A nanobody against a lysine-rich site

A lysine at the end of a helix gives this site its character: it lies beside a second lysine, and between them they offer a binder positive charge, long side chains and exposed backbone. The target is the ribonuclease P protein component from Katanobacteria, and the binder is a nanobody. Structures and binding effects alike are computed by a structure prediction model that judges the interface; none is measured.

Target sequence: MLLSNERLTKSNDINRVLSRGKKIHTPFFVLIYDNFSQDASVYAFVAGKKVGNAIKRNRAKRILREAVRTLEHKLPAGFRFVFVARKASSESTMPIVKNSIESIRSRIK
Starting nanobody: EVQLVESGGGLVQAGGSLRLSCVASGIDFNLDFYAWYRQPPGNERDWVATIALDGTFYADSVKGRFTVSRDNAKNTLYLQMNSLEPEDTATYYCWDLLEGIWGQGTLVTVSS

Residues are numbered sequentially along each chain shown, not by an antibody scheme. The central lysine is target K49, and its neighbor is K50. In the starting model, binder N30 and D32 (CDR1) meet K49, T50 (CDR2) hydrogen-bonds to target S19, and L97 (CDR3) lies against target K23, V30 and I32. Binder E99 forms a salt bridge with target R86. Each step below alters the best design so far, which at first is the starting nanobody.

Step 1. Binder A52 sits in CDR2. What does A52V do?

Result: the change is predicted to be harmless, with no real gain, and it is not kept. A52 makes only slight contact with target N15 and L18, while V52 rests firmly against L18. Elsewhere, L97 loses its contact with V30, and binder R70 comes near K49, like charge facing like. These losses may offset the added contact.

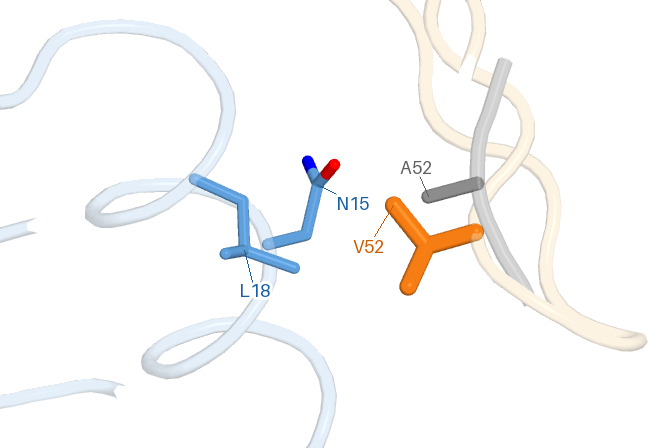
Close-up of A52V, with the old side chain in gray, the new one in orange and target N15 and L18 in blue. Only one of the repeated predictions is pictured each time, with dashes for its possible hydrogen bonds; only those that persist from model to model count as bonds in the text.

Step 2. N30 is in CDR1, against target K49. What if it becomes arginine, N30R?

Result: N30R is predicted to diminish binding, so N30 stays. The model does not place the variant reliably, and its new contacts can't be read. A likely reason is charge: arginine brings a positive group towards K49 and K50, which are positive already.

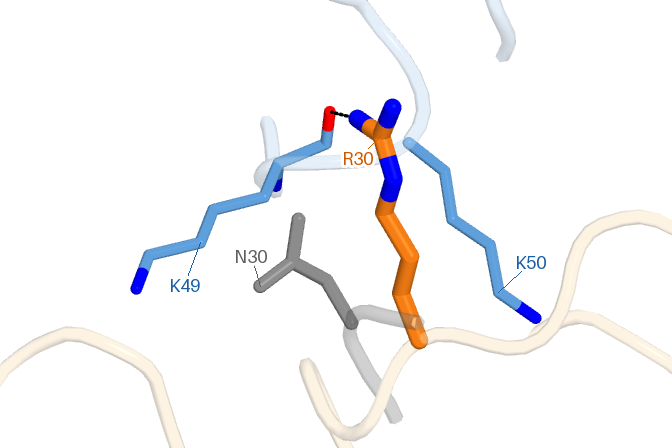
Close-up of N30R, with target K49 and K50.

Step 3. T50, in CDR2, hydrogen-bonds to target S19. How does T50D fare?

Result: this change is expected to hurt binding and is dropped. T50 is small and neutral; aspartate is charged. The variant has no trustworthy pose, so losing the bond to S19 is a plausible cause, not an observed one.

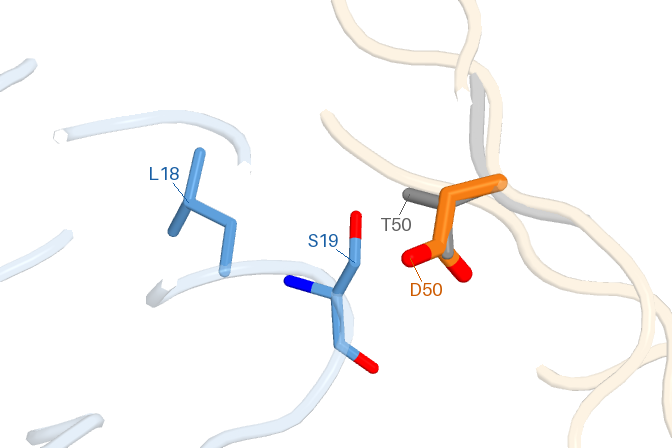
Close-up of T50D, laid onto the earlier design's pose, with target L18 and S19.

Step 4. L97 lies in CDR3, beside target V30 and I32. What does L97N do?

Result: binding is predicted to weaken, and L97 is retained. The leucine touches K23, V30 and I32, while its backbone hydrogen-bonds to H25. The asparagine variant is not confidently positioned, but a polar side chain probably suits this greasy surface less well.

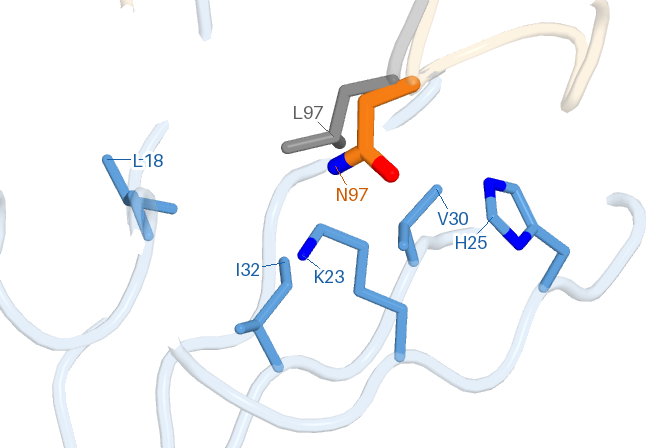
Close-up of L97N, laid onto the earlier design's pose, with target L18, K23, H25, V30 and I32.

Step 5. D54, in CDR2, has no steady contact with the target. Does D54L alter binding?

Result: it is predicted to make little difference, and the best design so far is unchanged. L54 does reach target I14, a contact between two nonpolar side chains, yet this brings no clear predicted benefit. The contacts don't show why.

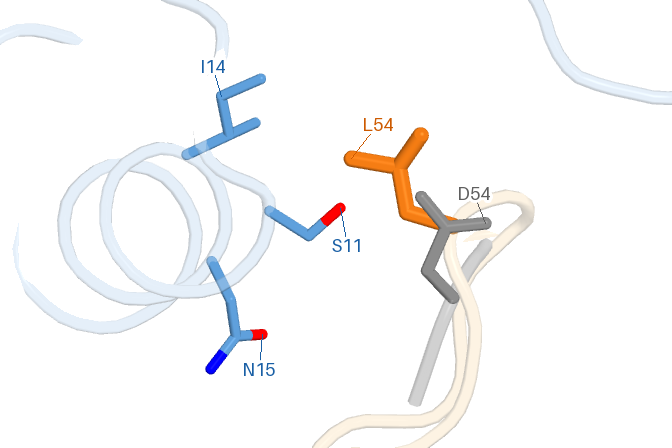
Close-up of D54L, with target S11, I14 and N15.

Step 6. D32, in CDR1, uses its side chain to hydrogen-bond to the backbone of K49. What happens with D32Q?

Result: D32Q is predicted to be harmful and is not carried forward. Glutamine is polar but longer, and it lacks the negative charge. With no dependable pose for the variant, the best inference is that a negative charge is useful beside K49 and K50.

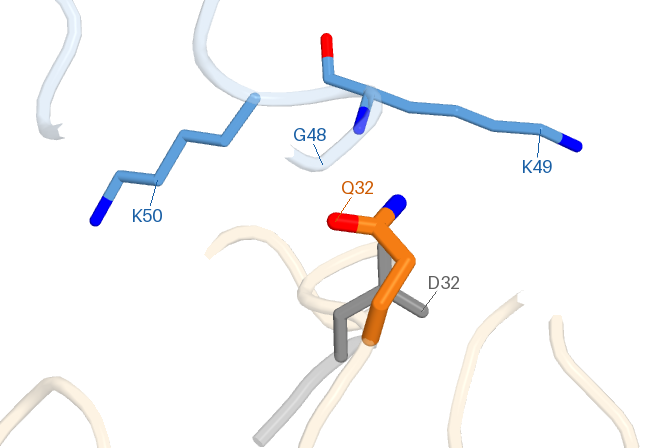
Close-up of D32Q, with target G48, K49 and K50.

Step 7. L98, in CDR3, rests against target V84. What if it becomes glutamate, L98E?

Result: the change is predicted to boost binding, and it becomes part of the best design so far. E98 gives up the contact with V84 but forms a salt bridge with K50, and its backbone hydrogen-bonds to R86. Pairing opposite charges probably explains much of the gain. Binder F57 and W95 also pick up contacts, with R16 and H25.

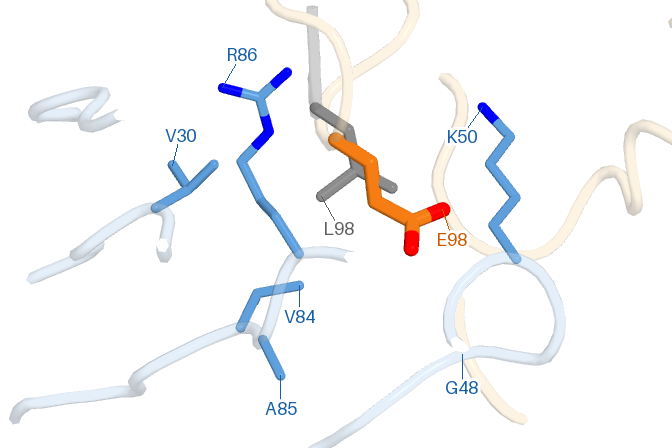
Close-up of L98E, with target V30, G48, K50, V84, A85 and R86.

Step 8. With E98 in place, L97 touches V30, I32 and V84. Can a larger nonpolar residue serve there, as in L97F?

Result: no; L97F is predicted to be strongly harmful, and the leucine stays. The model gives no reliable position for F97, so the lost contacts can't be listed. Phenylalanine is also nonpolar, which suggests that its size or shape is the difficulty.

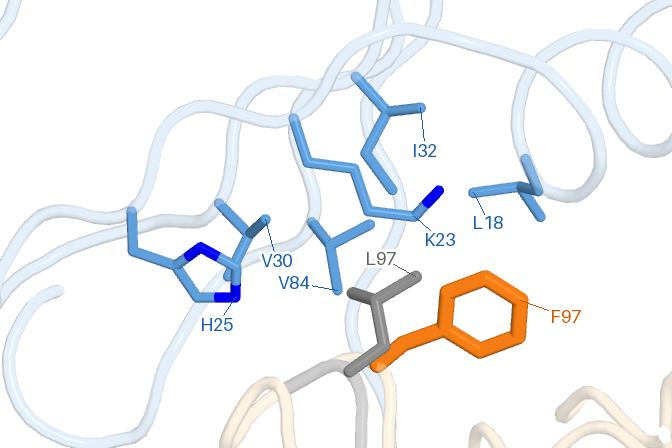
Close-up of L97F, with target L18, K23, H25, V30, I32 and V84.

Step 9. F57, in CDR2, lies against target N15 and R16. What does F57A do?

Result: trimming this side chain is predicted to be helpful, and A57 is kept. The alanine has only light contact with N15 and S19, so the contacts themselves don't explain the improvement. The large aromatic ring may simply not have suited this polar surface.

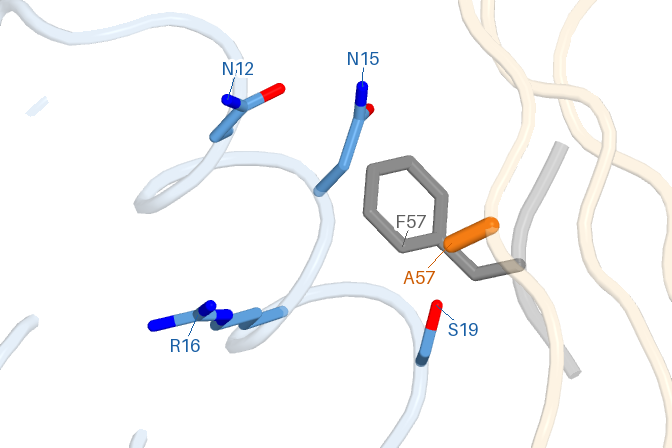
Close-up of F57A, with target N12, N15, R16 and S19.

Step 10. L53, in CDR2, lies near target V46, A47 and G48. What follows from L53F?

Result: a large predicted loss of binding, so L53 remains. The leucine's own contacts here are slight, and the phenylalanine has no confident placement. Its greater bulk is a possible cause, though the model offers no clear view of it.

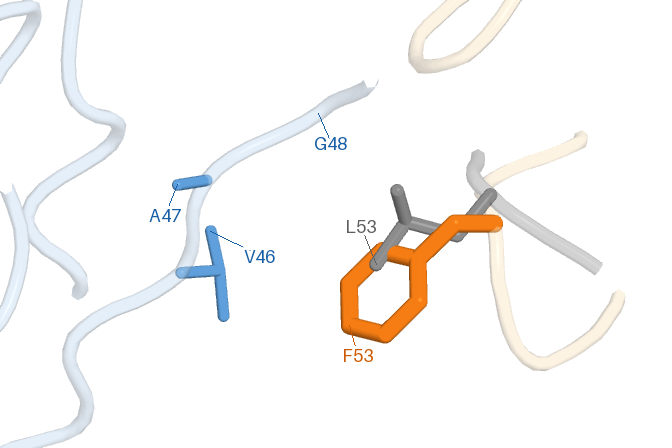
Close-up of L53F, with target V46, A47 and G48.

Step 11. Back at position 30 in CDR1, N30 still touches K49. What does N30A do?

Result: N30A is expected to help, and A30 joins the best design so far. Alanine keeps the contact with K49 despite being smaller, and binder F33 gains one with A47. Since the arginine tried here fared worse, a small, uncharged residue seems better suited beside the lysines.

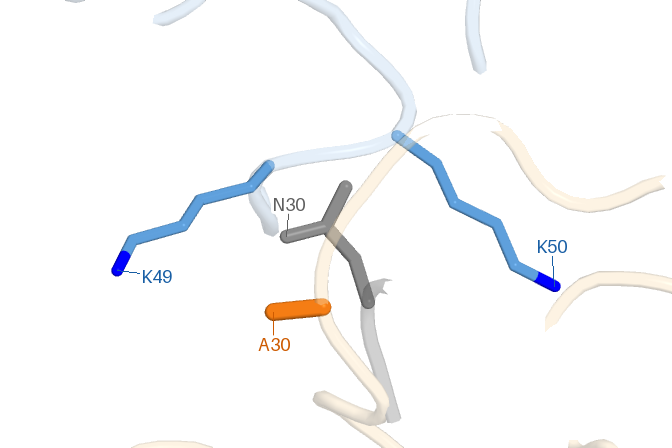
Close-up of N30A, with target K49 and K50.

Step 12. L53 now rests against V46. With A30 and A57 in place, how does L53F do?

Result: it is again predicted to be very harmful, and L53 stays. F53 has only a weak contact with V46, and F33 loses A47. New hydrogen bonds from D32 to the backbone of K50 and from D54 to S11 don't make up for this. The larger ring appears to fit poorly here.

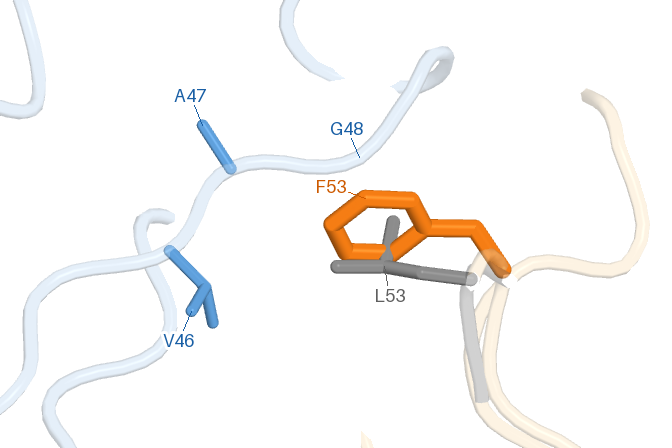
Close-up of L53F in the later design, with target V46, A47 and G48.

Step 13. G55, in CDR2, makes slight contact with target N15. What does G55S change?

Result: binding is predicted to improve, and S55 is carried forward. Glycine has no side chain to offer. Serine lies against N15 and hydrogen-bonds to it, with a further hydrogen bond from its backbone. A small polar group probably suits polar N15, even though L53 loses its contact with V46.

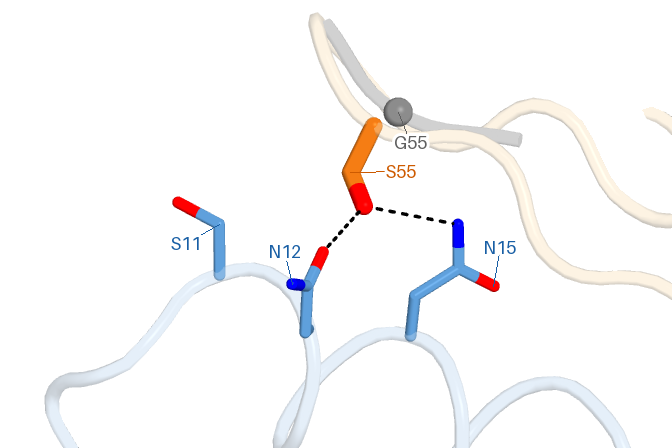
Close-up of G55S, with target S11, N12 and N15.

Step 14. D28 is in CDR1. What does D28G do?

Result: almost nothing, by prediction, and D28 is left in place. Neither the aspartate nor the glycine has a steady contact with the target, which fits the absence of an effect.

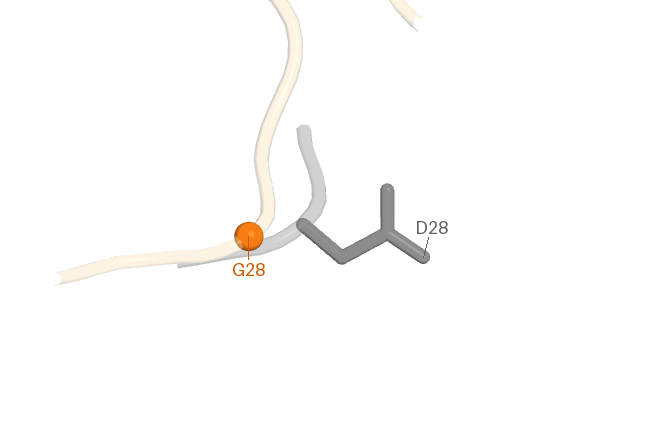
Close-up of D28G, where no target residue is close enough to be drawn.

Step 15. D32 touches G48 and hydrogen-bonds to the backbone of K49. What if only its charge is removed, as in D32N?

Result: D32N is predicted to diminish binding severely, and D32 is kept. N32 is almost the same size and still touches G48 and K49, but the hydrogen bond is gone. Together with the glutamine result, this suggests that the negative charge matters near these lysines.

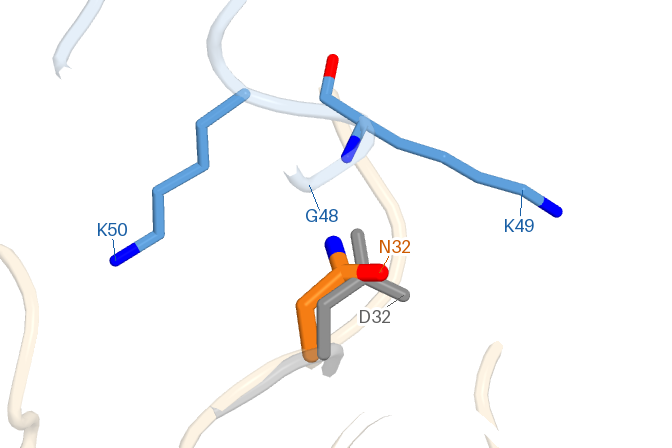
Close-up of D32N, with target G48, K49 and K50.

Step 16. L97 now touches L18, V30, I32 and V84, and its backbone hydrogen-bonds to H25. Does L97F do any better in this setting?

Result: it is still predicted to hurt, and L97 is retained. F97 meets L18 and K23 but loses V30, I32, V84 and the hydrogen bond to H25. The bulkier ring seems unable to replace leucine's contacts.

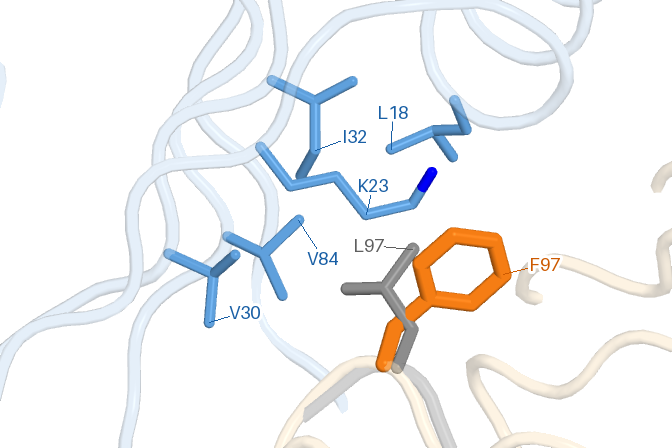
Close-up of L97F in the later design, with target L18, K23, V30, I32 and V84.

The overall best is therefore the design from step 13, carrying N30A/G55S/F57A/L98E. It is predicted to bind far better than the starting nanobody, though whether it binds in reality is unknown.

Final nanobody: EVQLVESGGGLVQAGGSLRLSCVASGIDFALDFYAWYRQPPGNERDWVATIALDSTAYADSVKGRFTVSRDNAKNTLYLQMNSLEPEDTATYYCWDLEEGIWGQGTLVTVSS

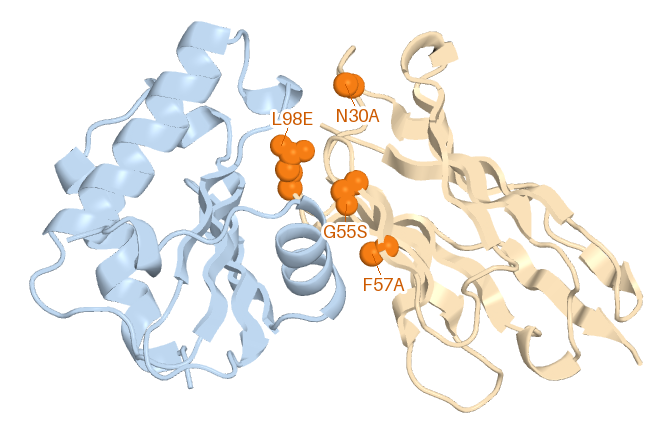
The whole final complex, with the target in pale blue, the binder in pale orange and the side chains that differ from the start as orange spheres.

What does this target want from a binder? The predictions favor negative charge around the lysines and R86. D32 does best as aspartate, since both neutral replacements are predicted to hurt. E98 pairs with K50, and the modelled E99 with R86, though E99 was never varied. Position 30 favors small, uncharged alanine over asparagine, and arginine is best avoided.

Position 97 favors leucine against V30, I32 and V84; polar asparagine and bulky phenylalanine both fare worse. Position 53 also favors leucine over phenylalanine. Along the helix bearing N15 and S19, small residues do well: serine at 55, threonine rather than aspartate at 50, and alanine rather than phenylalanine at 57, although the reason for that last gain remains unclear. Positions 28, 52 and 54 tolerated the single change tried at each. A new contact alone, as at 52 and 54, is no promise of stronger predicted binding.